The target is mechanosensory abnormality protein 6 (MEC-6) from Caenorhabditis elegans: DLNKRVYNHTPGPCRVLTDNYKGTAGMTYVESQKRVYITLGYGRAHDLKTKTGIAFYKTNRTDGRSQQEMYDLIEMTINWNGYEYKKEFIPTGIDSYSSSNGRVLLYVINAHPNHQCIHFFQIVESSKLNHRKAICDPSFSSLQDIAVVGPDRLFVTNMAAFGRGWAQILEFSLQTGQGAVYYYDGSKLSTAASSLIAPTGIGYDAKRRILYVGSMIRESIFAYKVAKDTTLELLYEMMLLTSPIGVFVESKTGDIWIAAHPVIHESAWHYTHPENQNIHSPSQILRIRIQEEGNSWVTTEPYANDGATISASSSVVFTDEQMLIGSSFGRLLHCDLTHSYIT

The starting binder is a nanobody (VHH): QVQLQESGGGLVQAGGSLRLSCAASGFTFTNYWMGWYRQAPGKEREFVATISGASMTFYADSVKGRFTISRDNAKNTVYLQMNSLKPEDTAVYYCAREGSMTGTTGMDVWGQGTQVTVSS

Residues are numbered sequentially along each chain, not by an antibody scheme. The site consists mostly of target β-strands and adjoining loops, and mixes arginines with polar and nonpolar side chains. In the starting binder, CDR1 Trp33 rests on target Arg103, Leu105 and Pro151 and hydrogen-bonds to Asp152, while framework Phe47 meets target Asn101. CDR2 lies against target Arg103 and Arg132, and CDR3 reaches from target Tyr97 to Val149, Tyr204 and Arg209.

All structures and binding outcomes here are computed, and none has been tested by experiment. Each candidate is made from the current lead, initially the starting binder, and compared with it.

The first candidate carries Met56Gln, at a CDR2 position where methionine lies against target Arg132. Predicted binding is greatly reduced, and the complex is no longer modelled with confidence. A plausible reason is that the polar amide covers the arginine side chain less well than nonpolar methionine does. The change is dropped.

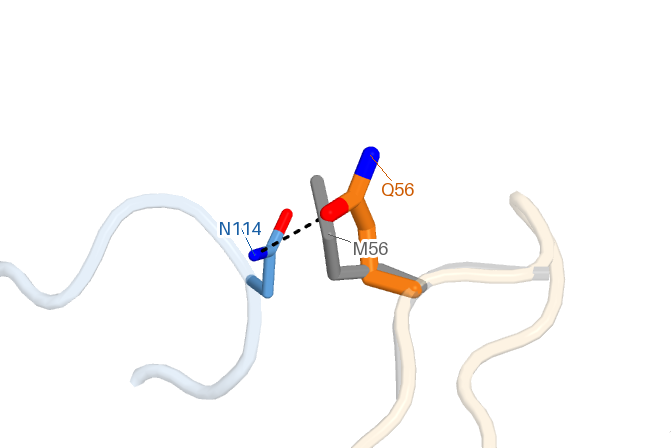
Met56Gln is shown near target Asn114, with the earlier binder overlaid on the new pose, the old side chain gray, the new one orange and target residues blue. Only one of the repeated predictions is pictured each time, with dashes for its possible hydrogen bonds; the text goes by what most predictions agree on, which may be fewer bonds.

Gly99Arg alters a CDR3 glycine that only grazes target Pro151. Predicted affinity decreases sharply, and the starting binder remains the current lead. No reliable placement emerges, perhaps because the loop has no room for a long side chain or depends on the backbone freedom of glycine.

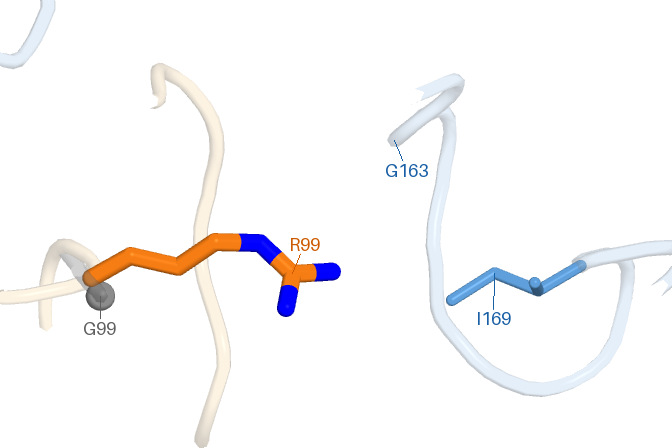
Gly99Arg is shown with target Gly163 and Ile169, the earlier binder overlaid on the new pose.

In CDR2, Ser52Leu replaces a serine in marginal contact with target Arg132 and Asp152. This candidate is far inferior by the score and is set aside. Its position on the target is uncertain, so the cause can only be inferred: a larger, nonpolar side chain may fit poorly beside these two charged residues.

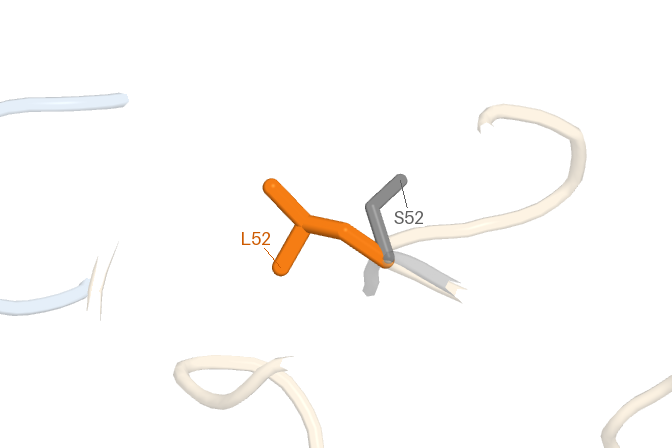
Ser52Leu is shown with the earlier binder overlaid on the new pose and no target residue near enough to draw.

The next candidate combines Thr50Asp in CDR2 with Gly99Asp in CDR3. The threonine sits against target Arg103, and the glycine brushes target Pro151. Predicted binding is much reduced, and neither change is kept. Although aspartate could in principle pair with Arg103, there is no dependable model to support such a pairing. The two effects cannot be separated, but the result is compatible with a need for glycine at binder position 99.

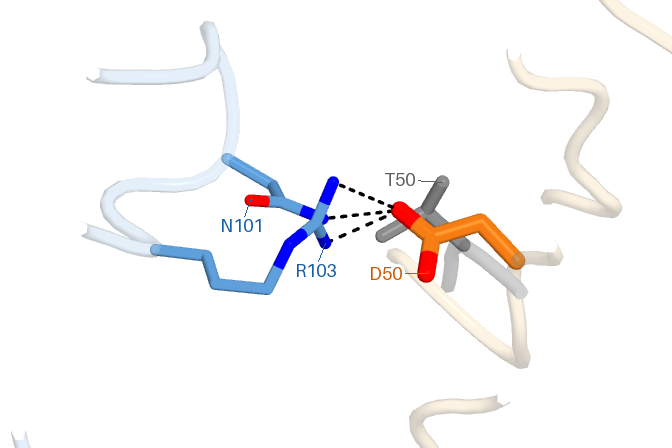
Thr50Asp is shown with target Asn101 and Arg103.

Met56Trp returns to the CDR2 methionine that contacts target Arg132. Predicted affinity increases, and this candidate becomes the current lead. Tryptophan lies against the same arginine. Its broad aromatic ring probably covers that side chain better and may add a cation–π interaction, which would fit the order of tryptophan over methionine over glutamine.

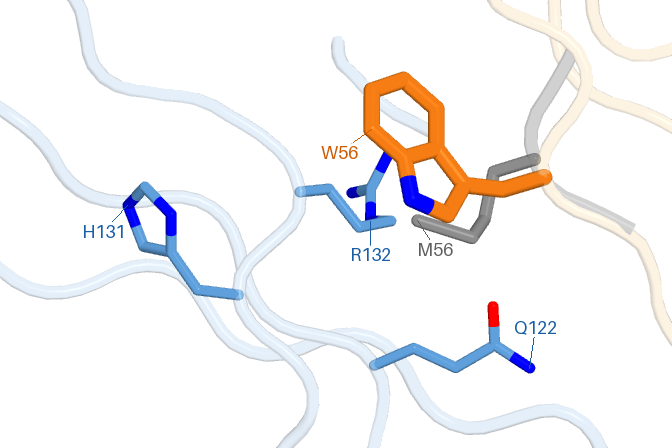
Met56Trp is shown with target Gln122, His131 and Arg132.

With Trp56 in place, Ala54Ile changes a CDR2 alanine that has no persistent contact with the target. The result is a large decrease in predicted affinity, so alanine stays. The binder cannot be placed reliably, and the contacts do not explain why. A bulky, β-branched residue may distort the loop.

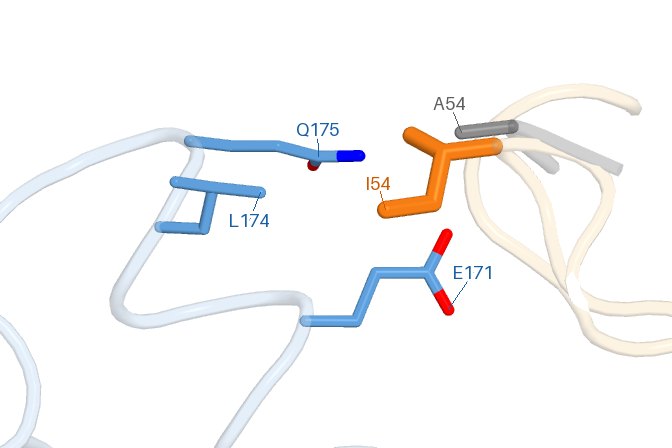
Ala54Ile is shown with target Glu171, Leu174 and Gln175, the earlier binder overlaid on the new pose.

Asn31Trp concerns a CDR1 asparagine that hydrogen-bonds to target Ser187 and the backbone of Asp185, and touches Gly186 between them. Predicted binding is strongly reduced, leaving the current lead as it is. The model gives no trustworthy arrangement of the two chains. Tryptophan is much larger and probably cannot reproduce the hydrogen bonds that the small amide makes with this target loop.

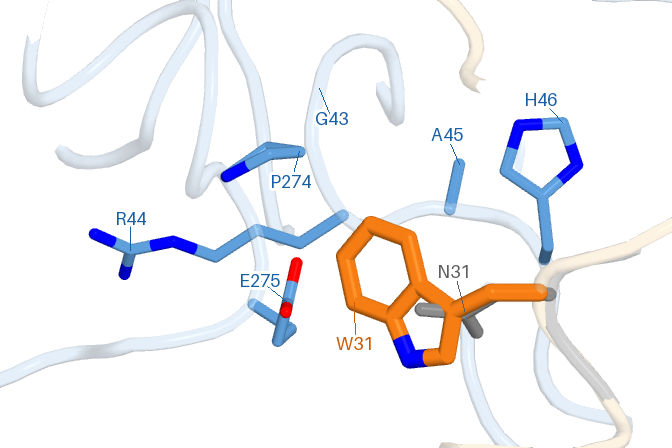
Asn31Trp is shown with target Arg44, His46, Pro274 and Glu275, the earlier binder overlaid on the new pose.

Ala54Asp puts a different residue in place of the CDR2 alanine, which lacks a steady partner on the target. This candidate is superior by the score and takes over as the current lead. Asp54 forms a salt bridge with target Arg132. That attraction appears to outweigh both the nearby negative charge of target Asp152 and the loss of a hydrogen bond between the binder's Gly99 backbone and target Arg153. Isoleucine offers no such charge pairing.

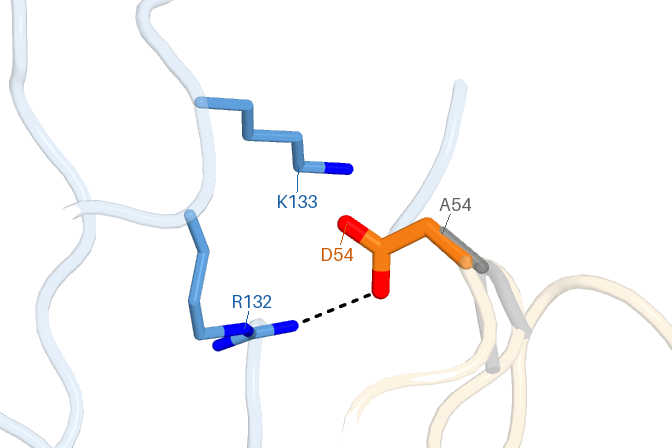
Ala54Asp is shown with target Arg132 and Lys133.

Tyr32Trp and Thr102Asp are then made together in the binder carrying Asp54 and Trp56. Tyr32 in CDR1 leans on target Arg153, and Thr102 in CDR3 on target Arg209. Predicted binding is essentially unchanged, and the pair is not carried forward. Trp32 keeps the Arg153 contact, while Asp102 makes a salt bridge with Arg209. Other contacts shift: target Gln122, for example, gains a hydrogen bond with binder Trp56 and loses one with the backbone of binder Thr57. Gains and losses may cancel, so a new salt bridge does not guarantee a better candidate.

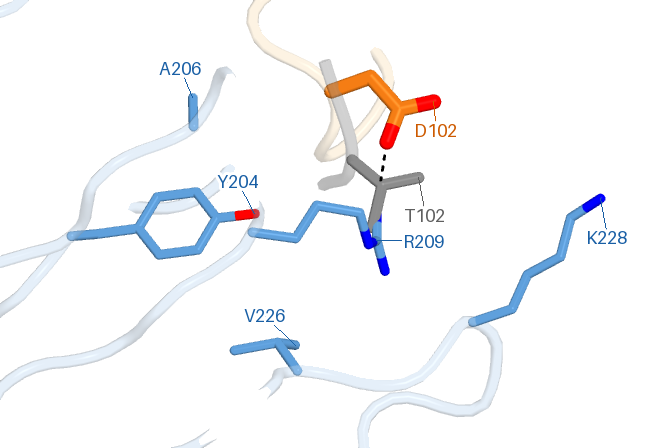
Thr102Asp is shown with target Tyr204, Ala206, Arg209, Val226 and Lys228.

Another candidate joins Ser52Trp in CDR2 to Glu98Val and Met101Ile in CDR3. Ser52 lightly touches target Arg132. Glu98 forms a salt bridge with target Arg103, hydrogen-bonds to Tyr97, and lies against Tyr97 and Pro151. Met101 rests on target Val149, and its backbone hydrogen-bonds to the Val149 backbone and to Tyr204. Predicted affinity decreases steeply, and all three changes are discarded. No well-defined complex results. Removal of the carboxylate, crowding at position 52 and β-branching at position 101 could each contribute, but none is isolated.

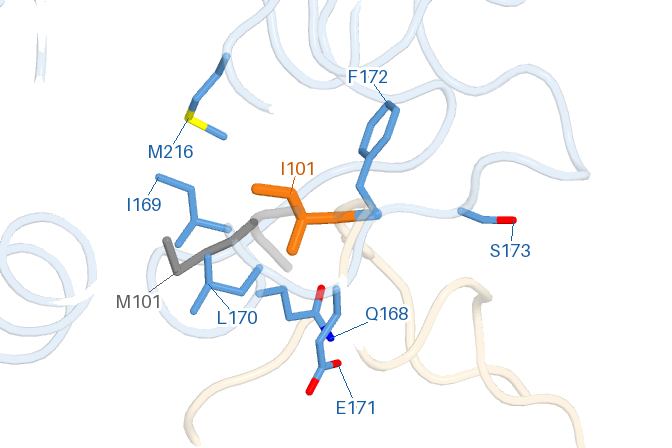
Met101Ile is shown with target Gln168 through Ser173 and Met216, the earlier binder overlaid on the new pose.

Glu98Phe and Gly103Met both lie in CDR3. The glutamate engages target Tyr97, Arg103 and Pro151, and the binder's Gly103 shares a main-chain hydrogen bond with target Ala206. By the score, the combination is far inferior to the current lead, which is retained. Its binding mode is unresolved. Both candidates that lack Glu98 fare badly, suggesting that its polar contacts matter, although replacing the glycine could disturb the loop independently.

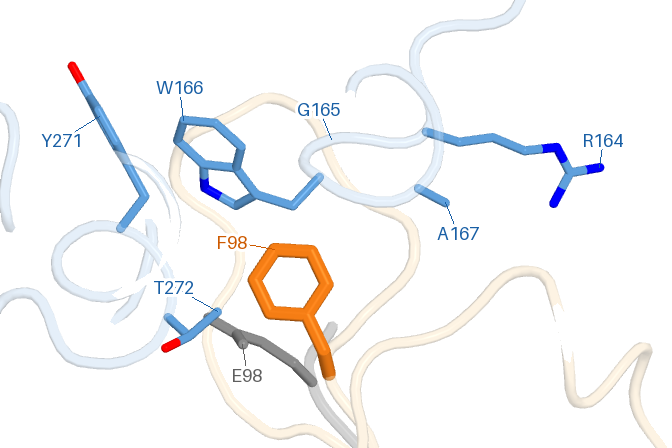
Glu98Phe is shown with target Arg164, Trp166, Tyr271 and Thr272, the earlier binder overlaid on the new pose.

Phe58Trp, Ser100Tyr and Met101Leu make up the next candidate. In CDR2, Phe58 lies across target Asn101, Gly102 and Arg103. In CDR3, Ser100 just reaches target Val149 and Arg153, and Met101 contacts target Val149 and Tyr204. Predicted binding is improved, and all three changes pass into the current lead.

Trp58 stays against target Gly102 and Arg103 and hydrogen-bonds to the Asn101 backbone, which a phenylalanine side chain cannot do. Tyr100 settles against target Arg153. Leu101 preserves the backbone hydrogen bonds and touches target Val149, Arg209 and Lys228. The binder's Thr105 also comes to rest on target Tyr97, Ser98 and Ser99. Fuller packing is a likely explanation, though no single change can be credited.

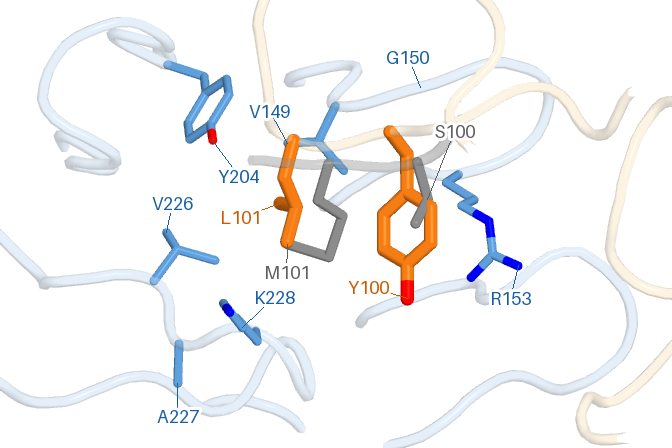
Met101Leu and Ser100Tyr are shown with target Val149, Gly150, Arg153, Tyr204 and Lys228.

Trp56Gln replaces the CDR2 tryptophan, which now covers target Asn130 and Arg132. Predicted affinity decreases, and tryptophan is kept. Gln56 still touches Arg132 and hydrogen-bonds to both its side chain and its backbone. Some contacts are gained elsewhere, but CDR1 loses those with target Arg153 and the Asp185 backbone. The new hydrogen bonds apparently do not make up for the aromatic surface. Unlike the Met56Gln candidate, this one retains a defined complex, possibly because the intervening changes support it.

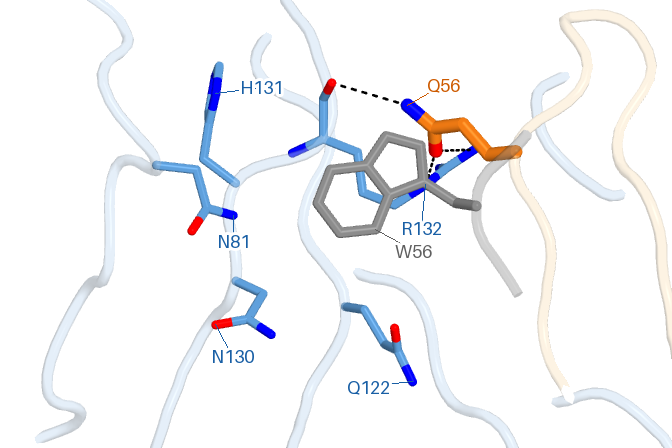
Trp56Gln is shown with target Asn81, Gln122, Asn130, His131 and Arg132.

Thr105Ile changes a CDR3 threonine that lies along target Tyr97, Ser98 and Ser99 and hydrogen-bonds to the backbone of target Ser100. Predicted binding is about the same, so the current lead stands. Ile105 has no lasting contact with the target, while binder Trp56, Trp58 and Tyr100 pick up contacts with target Asn81, Asn101 and Thr230, respectively. These may compensate, or the threonine contacts may contribute little.

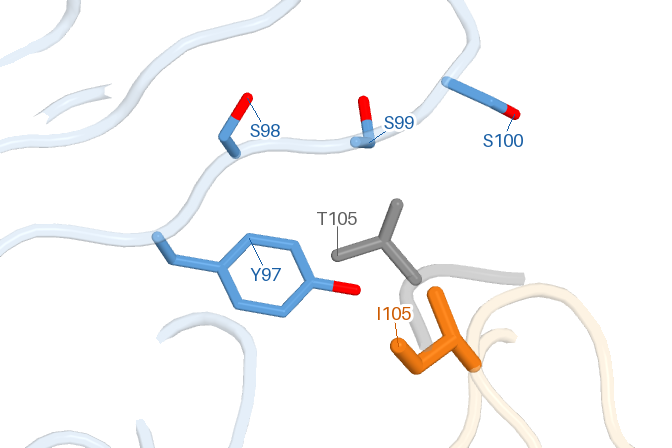
Thr105Ile is shown with target Tyr97, Ser98, Ser99 and Ser100.

The best design of the series carries Ala54Asp, Met56Trp, Phe58Trp, Ser100Tyr and Met101Leu. Its interface is modelled with confidence, and its predicted binding is greatly improved over that of the starting binder.

Its sequence is: QVQLQESGGGLVQAGGSLRLSCAASGFTFTNYWMGWYRQAPGKEREFVATISGDSWTWYADSVKGRFTISRDNAKNTVYLQMNSLKPEDTAVYYCAREGYLTGTTGMDVWGQGTQVTVSS

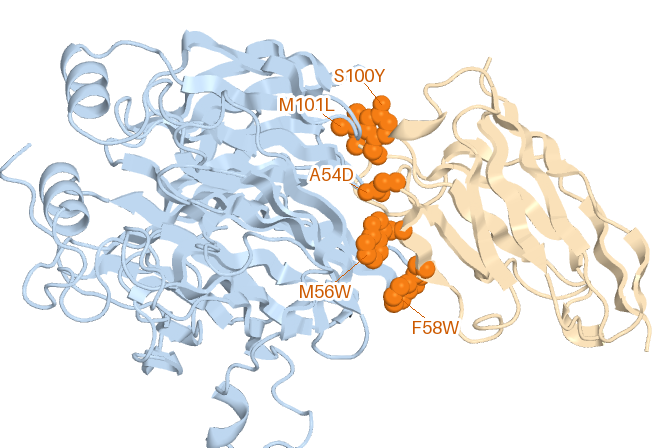
The whole final complex is shown with the target pale blue, the binder pale orange and the side chains that differ from the start as orange spheres.

Against this site, the predictions favor a binder that covers the target's arginines with aromatic rings and pairs some of them with carboxylates. The clearest evidence concerns target Arg132, where single changes support tryptophan at binder position 56 and aspartate at 54. Target Arg103 is met by binder Trp33, Thr50, Trp58 and the acidic Glu98, and target Arg153 by binder Tyr32 and Tyr100. At binder position 101, leucine supplies nonpolar packing while the backbone bonds to target Val149 and Tyr204. Trp58, Tyr100 and Leu101 are supported only as a group.

The predictions also favor keeping the binder's hydrogen-bonding Asn31 and its small Ser52 and Gly99. They argue against bulk at those positions, isoleucine at 54 and glutamine at 56, and, from combined changes only, against replacing Thr50, Glu98 or Gly103. Isoleucine at 105, or tryptophan at 32 together with aspartate at 102, is tolerated but brings no predicted gain.